Researcher: The starting design is a 72-residue minibinder: GKGERSRAIIVNMMEILFVFFRHDPKLRARPELRRRGQYLMRRLGRAETDDERERILRELAALIKDIADVLE

Its target is the addiction module toxin RelE: MRLFKTKEFARLARKYRVRDKDLREAVERAEAGLVDATIGANLIKQRVAREGGGRSGGYRTIVFLKEGDKAVFLHIFEKSQQANLSKLEAEAYQDFARVLAALDDAAFAAAVESGNWKEIEHDHQEEGVSEQRSPVTSSGSRGSSRSRRHR

Co-folded model of the target and the binder:
């Protein structure tokens, strides 16, 4: 599944020490049928860990799932805030999910290509953009870091 | 706080919508919707109370519904 976040979401996730791998794990659990809550059509609330904490000590994220092949991270908040959505907020997110569902793949691609959205890559897809001379002296497994493909 | 939460929701939704205003052909053809979003963001920057932020969120919800209707 391809994962997307906005620049603002990325700033919040970094501030809260939530890494891209934590976001990927949250979606992987949802793909395995472990959904923490369903808010509306294709819209879920999912637990996500932060650096140094487990899933129960971490954050919640609201995620839109498009066509079984894409996930868009819409919001992140602390578990301790007990952030249930208000009726107004839930209805707004439900309508927002309808907007996201109606937009075509070209619009998603354009958002990523313009740099306004960031795609979360799998590690083995990172080949050292631009070609890296990987140091051979450390573990170098590049198995490769390199890399064989994001392509 | 509650005010910080409402602002974060509005900002995050509008950042995503402004990307689509730029890149989706149906939304590019309706610049008045983008201008409504810009107006809401200016009001959010001047909001001093939680009631004002809730009113802005309510207006954003109406804008989102109108955008969904255009796309459908």
């Amino acid at each position: 599944m391809r994962l997307f976040k906005t620049k603002e979401f990325a700033r919040l996730a970094r501030k809260y020490r939530v890494r891209d791998k934590d976001l990927r794990e949250a979606v992987e659990r949802a793909e395995a049928g472990l959904v923490d809550a369903t808010i509306g059509a294709n819209l879920i609330k999912q637990r996500v860990a932060r650096e140094g904490g487990g899933r129960s000590g971490g954050y919640r994220t609201i995620v839109f799932l498009k066509e079984g092949d894409k996930a868009v991270f819409l919001h992140i908040f602390e578990k301790s805030q007990q952030a249930n959505l208000s009726k107004l907020e839930a209805e707004a997110y439900q309508d927002f999910a309808r907007v996201l569902a109606a937009l075509d793949d070209a619009a998603f691609a354009a958002a990523v290509e313009s740099g306004n959205w960031k795609e979360i890559e799998h590690d083995h897809q990172e080949e050292g953009v631009s070609e890296q001379r990987s140091p051979v002296t450390s573990s170098g497994s590049r198995g490769s870091s390199r890399s064989r493909r994001h392509r | 706080g509650k005010g910080e939460r409402s602002r974060a929701i509005i900002v995050n939704m509008m950042e995503i919508l402004f990307v689509f205003f730029r890149h989706d052909p149906k939304l590019r053809a309706r610049p008045e919707l983008r201008r409504r979003g810009q107006y809401l963001m200016r009001r959010l920057g001047r909001a001093e109370t939680d009631d004002e932020r809730e009113r802005i969120l309510r207006e954003l919800a109406a804008l989102i519904k109108d955008i969904a209707d255009v796309l459908e």

How does the binder sit?

Modeller: Its helices 1 and 4 lie against RelE. Binder Met13, Ile16 and Leu17 gather around target Phe96, while salt bridges reach target Glu89 and Arg98. None of these binders has been made or assayed; structures and binding effects alike are predictions.

Researcher: The first round combines E54V, K65L and I67F in helix 4. Glu54 and Lys65 graze target Leu88 and Asp95 respectively, and Ile67 rests on target Val99. Keep or toss, binding-wise?

Modeller: Toss; predicted binding worsens. Val54 meets target Leu88 and Leu65 meets target Arg98 and Val99, but Phe67 finds no steady partner. The pose shifts, and binder Leu57 and Arg58 leave target Leu88, perhaps outweighing the gains.

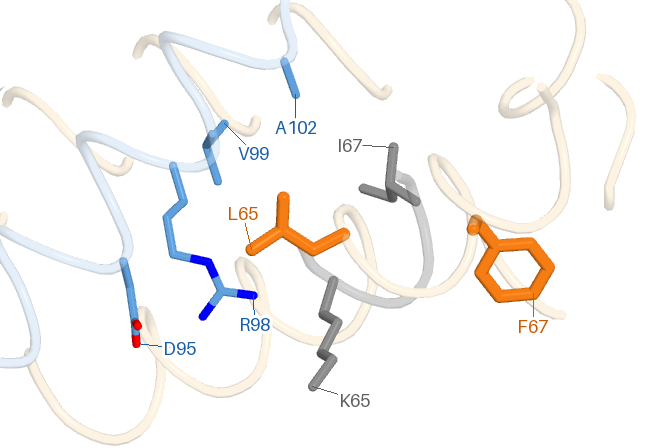
K65L and I67F near target Asp95, Arg98 and Val99, with old side chains gray and overlaid on the new pose, new ones orange and target residues blue. Only one of the repeated predictions is pictured each time, with dashes for its possible hydrogen bonds; the text counts only contacts that most of the models share.

Researcher: In helix 1, Arg5 bonds with target Glu89 and Asn84, and His23 touches target Ala110. In helix 4, Ala68 touches target Arg98. Do R5Y, H23I and A68W favour binding or disfavour it?

Modeller: They strongly disfavour it in the prediction. No reliable pose emerges, so contacts cannot explain why. Losing a salt bridge and adding a bulky tryptophan are both plausible causes.

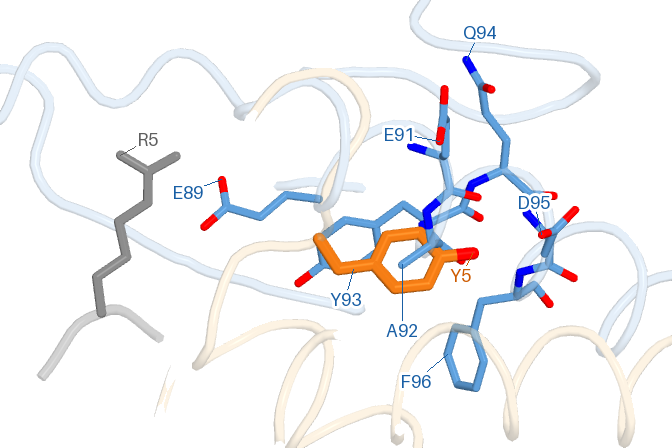
R5Y, overlaid on the earlier pose, with target Glu89, Ala92 and Tyr93.

Researcher: Ile64, in helix 4, lies against target Asp95 and Phe96. Does I64N make this a weaker binder?

Modeller: No, a much stronger one by prediction, and it becomes the incumbent, the design that further edits build on. Asn64 keeps both contacts and hydrogen-bonds to the backbone of target Ala92. An amide may suit this partly polar spot, though contacts also shift elsewhere, with binder Ala68 reaching target Val99.

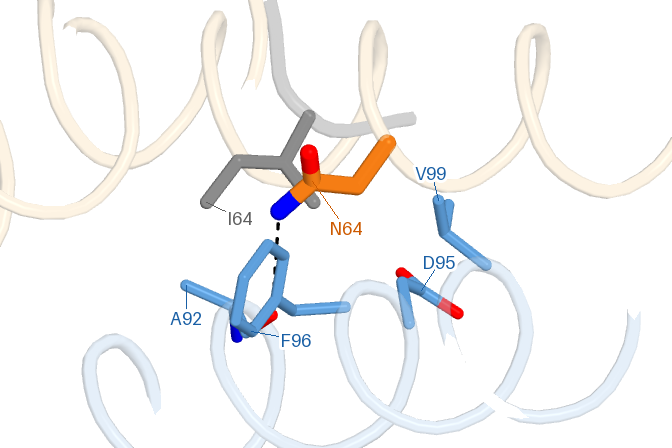
I64N with target Ala92, Asp95, Phe96 and Val99.

Researcher: One turn away, Ala61 touches target Ala92. Is A61Y worth synthesizing if my goal is tighter binding?

Modeller: No, it is expected to bind far worse. Tyr61 adds target Glu91 and Asp95 as neighbours, but binder Arg5 loses its bond to target Asn84, and binder Phe20 leaves target Trp117. The large ring probably disturbs the wider fit.

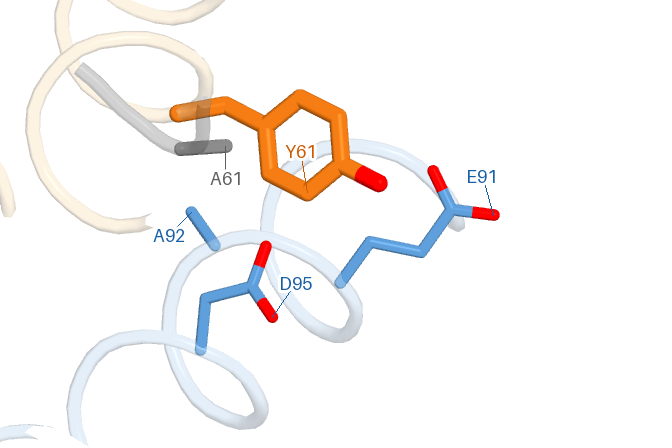
A61Y with target Glu91, Ala92 and Asp95.

Researcher: Leu57, also in helix 4, nestles against target Leu88 and Glu89. Could L57G cost the binder some grip?

Modeller: Yes, the modelled grip loosens greatly. Gly57 makes no lasting contact, and binder Phe20 loses target Leu100. Glycine removes a hydrophobic side chain and may also destabilize the helix.

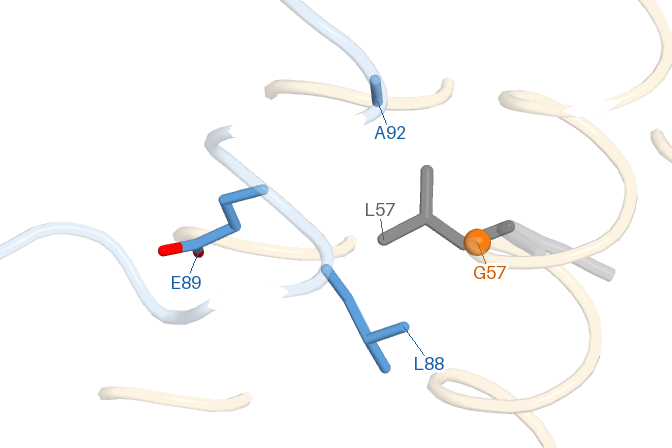
L57G with target Leu88, Glu89 and Ala92.

Researcher: Binder Asp24, in a loop, grazes target Leu103; Asn64 bonds to target Ala92; and Val70, in helix 4, has no steady partner. How do D24N, N64I and V70A affect the thermodynamic favourability of binding?

Modeller: It is computed to go down. Asn24 settles against target Leu103, Ala70 stays uninvolved, and Ile64 lacks the backbone bond. Undoing I64N is a likely contributor, but this round does not isolate it.

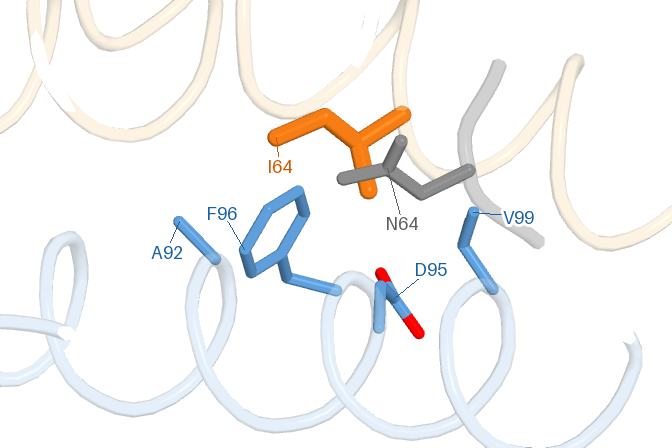
N64I with target Ala92, Asp95 and Phe96.

Researcher: In helix 1, Glu15 brushes target Asn116, and Phe20 sits among target Leu100, Leu103, Ala107 and Trp117. The binder's terminal Glu72 pairs with target Arg98. E15I, F20L and E72D: keep or toss?

Modeller: Toss; predicted binding worsens sharply. Ile15 rests on target Asn116, but Leu20 retains only target Leu103, and Asp72 loses the salt bridge. Leucine may underfill the hydrophobic pocket, although any of these edits could contribute.

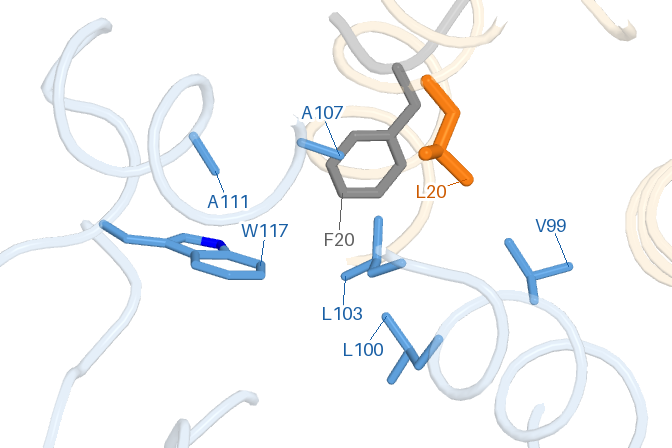
F20L with target Leu100, Leu103, Ala107 and Trp117.

Researcher: Leu71, at the end of helix 4, covers target Val99, Ala102 and Leu103. Does L71Q favour binding or disfavour it?

Modeller: Disfavours it, by prediction. Gln71 loses target Leu103, and binder Phe20 loses target Ala107 and Trp117. A polar amide probably suits this greasy patch less well.

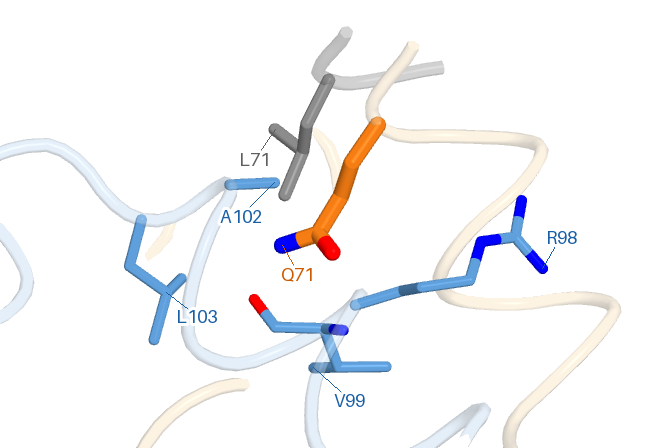
L71Q with target Val99, Ala102 and Leu103.

Researcher: Ala8, in helix 1, has no steady contact. Binder Ala61 touches target Ala92, and Lys65 skims target Asp95 and Arg98. Do A8M, A61S and K65R make a weaker binder?

Modeller: No, a stronger one is predicted, and all three join I64N in the incumbent. Met8 only grazes target Glu8, Ser61 takes over from binder Asn64 in bonding to target Ala92's backbone, and Arg65 forms a salt bridge with target Asp95. Those polar contacts plausibly help, but no single edit can be credited.

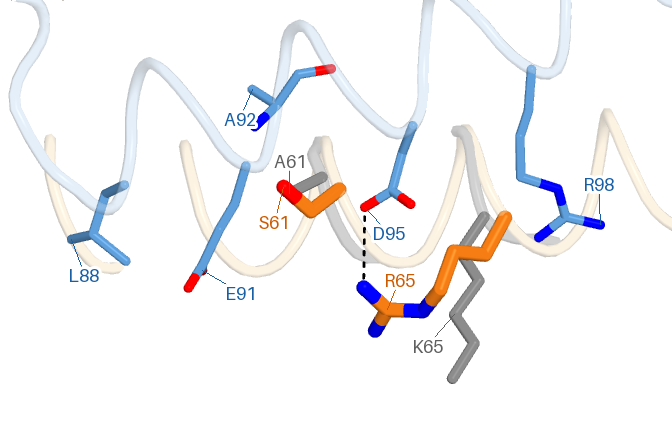
A61S and K65R with target Ala92, Asp95 and Arg98.

Researcher: Ser61 now holds that bond, while further along helix 4, Asp69 pairs with target Arg98 and Leu71 touches target Ala102 and Leu103. Is a variant with S61H, D69E and L71R worth synthesizing?

Modeller: No, expected binding is far worse. His61 bonds to target Asp95 instead, Glu69 loses the salt bridge, and Arg71 bonds to target Ala102's backbone. The new bonds apparently cannot offset the losses, and bulk at binder position 61 may again be a problem.

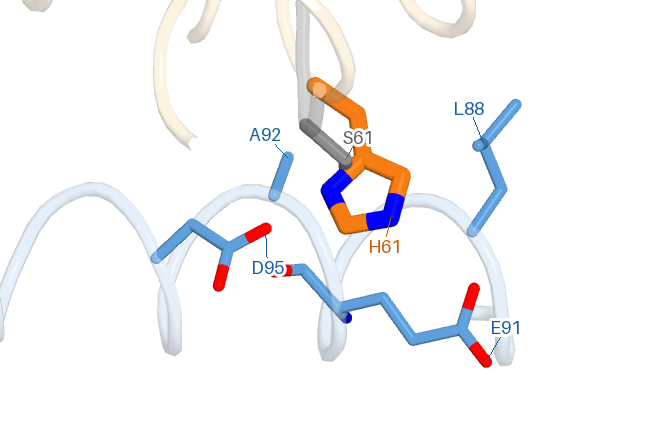
S61H with target Glu91, Ala92 and Asp95.

Researcher: Ile9, in helix 1, contacts target His75, Glu89 and Tyr93. Binder Phe20 fills its pocket, and Ser61 bonds to target Ala92. Could I9N, F20Y and S61N cost some grip?

Modeller: Yes, the predicted grip loosens greatly. Asn9 hydrogen-bonds to target His75 and Tyr93, but Tyr20 loses target Trp117 and Asn61 lacks the backbone bond. Burying extra polar groups may cost more than the new bonds repay.

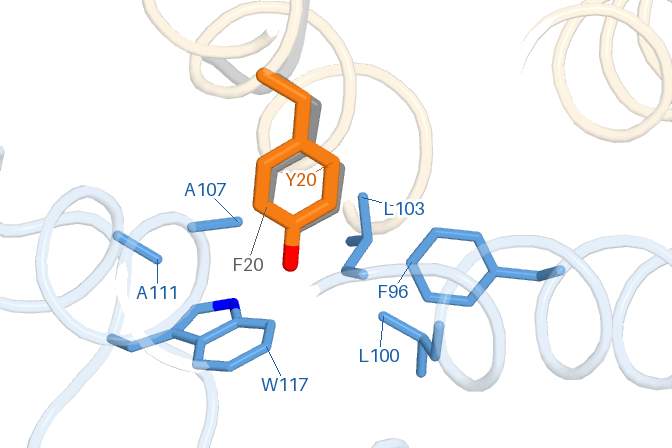
F20Y with target Leu100, Leu103, Ala107 and Trp117.

Researcher: Take binder Ile9 alone, against target His75, Glu89 and Tyr93. How does I9M affect the favourability of binding?

Modeller: It is essentially unaffected in the prediction, so the incumbent stays. Met9 keeps target Glu89 and Tyr93, while binder Met8 picks up target His75. One hydrophobic side chain seems to substitute for another. Binder Ser61 also loses its backbone bond, suggesting that bond is not essential.

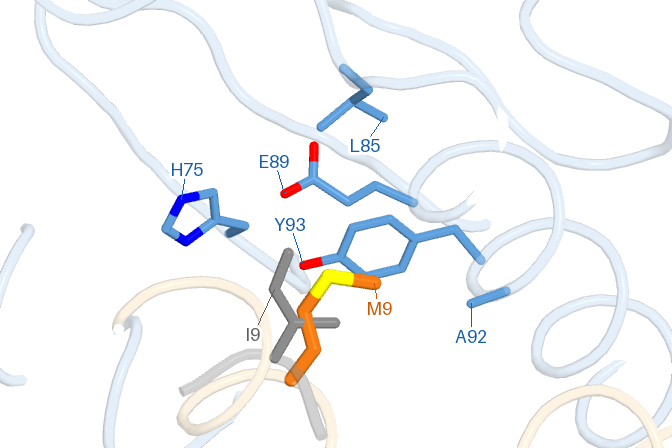
I9M with target His75, Glu89 and Tyr93.

Researcher: Met13, in helix 1, lies against target Ala92, Tyr93 and Phe96. M13Q: keep or toss?

Modeller: Either; predicted binding is about the same, and the incumbent retains methionine. Gln13 keeps target Phe96 and bonds to target Ala92's backbone, which may compensate for reduced packing.

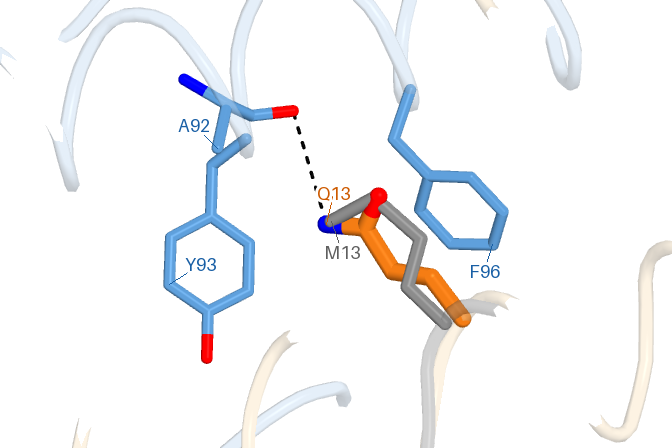
M13Q with target Ala92, Tyr93 and Phe96.

Researcher: Binder Arg5 touches target His75, bonds to the backbone of target Gln82 and Asn84, and pairs with target Glu89. Does R5M favour binding or disfavour it?

Modeller: Disfavours it, as modelled. Met5 lies against target His75, Phe77, Gln82 and Glu89, but that packing probably cannot replace arginine's charge and hydrogen bonds.

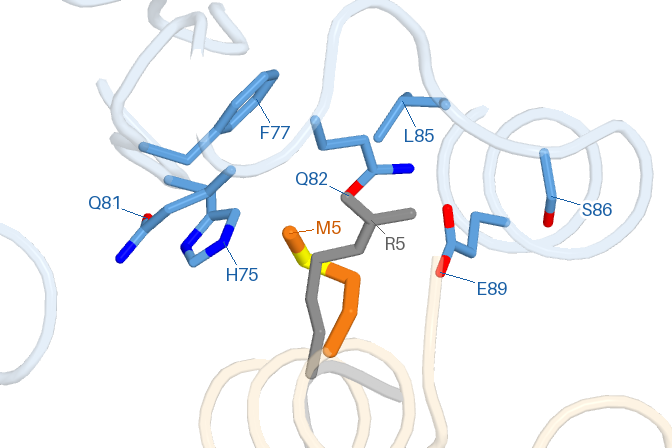
R5M with target His75, Phe77, Gln82 and Glu89.

Researcher: Asn12, in helix 1, touches target Glu8; Met13 meets target Ala92, Tyr93 and Phe96; and Asn64 meets target Asp95, Phe96 and Val99. Do N12S, M13Q and N64I weaken the binder?

Modeller: No, computed binding is roughly unchanged, and the incumbent stands. Ser12 has no steady contact, Gln13 loses target Tyr93 and Ile64 loses target Val99. Binder Ile10 gains target Leu88 and Ala92, perhaps compensating. Binder Asn64 may also matter less now, having already given up its backbone bond.

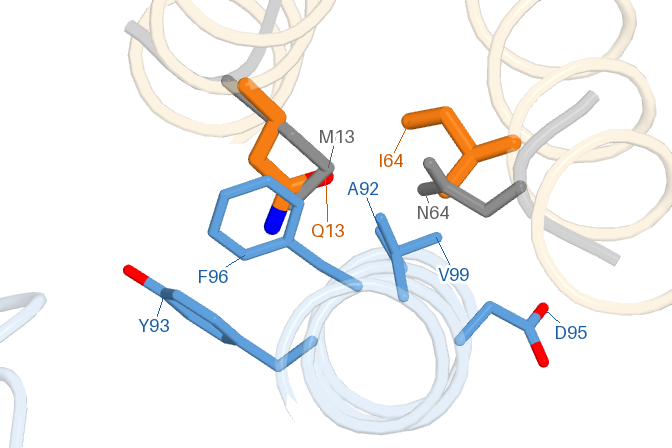
N64I and M13Q with target Ala92, Tyr93, Asp95 and Phe96.

Researcher: Binder Glu72 has its salt bridge to target Arg98. Is E72D alone worth synthesizing for tighter binding?

Modeller: Probably not; predicted binding looks unchanged. The shorter Asp72 only brushes target Arg98 and Ala102, so this terminal bridge seems to add little. That points toward F20L or E15I as the cause of the earlier drop, although the incumbent differs.

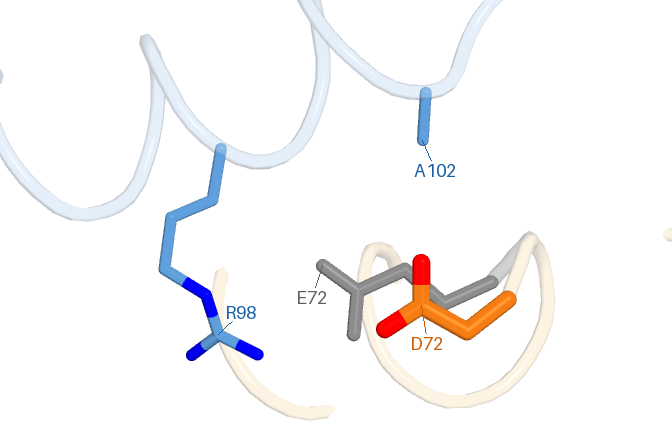
E72D with target Arg98 and Ala102.

Researcher: Which design comes out best overall?

Modeller: The one carrying A8M, A61S, I64N and K65R, with a confidently modelled interface and far better predicted binding than the start: GKGERSRMIIVNMMEILFVFFRHDPKLRARPELRRRGQYLMRRLGRAETDDERERILRELSALNRDIADVLE

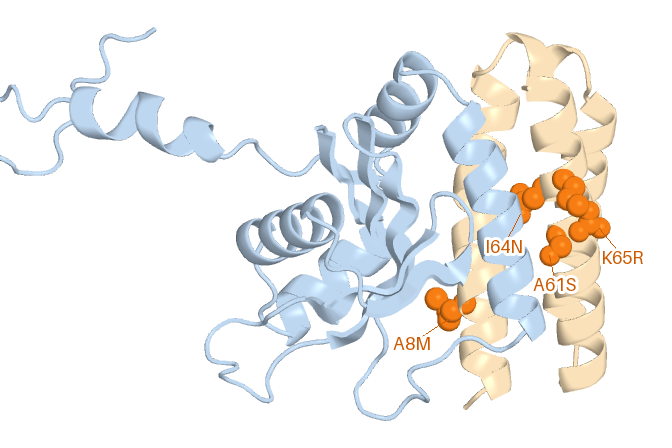
The final complex, with the target pale blue, the binder pale orange and side chains changed from the start as orange spheres.

Researcher: So what does this target want from a binder?

Modeller: The predictions favour hydrophobic packing flanked by well-placed polar groups. Single edits support leucine at binder position 57 against target Leu88, leucine at 71 against target Leu103, and arginine at 5 for target Glu89 and nearby backbone. Phenylalanine at binder position 20 appears to suit the pocket by target Trp117, though that evidence comes from combined edits.

Facing target Ala92 and Asp95, they favour a small residue at binder position 61, asparagine at 64, whose advantage depends on context, and possibly arginine at 65. Binder position 9 tolerates methionine, 13 glutamine and 72 aspartate.

They argue against bulk at binder position 61, glycine at 57, polar side chains at 71 and removing the charge at 5. Above all, they caution against gaining a local contact at the expense of the wider fit.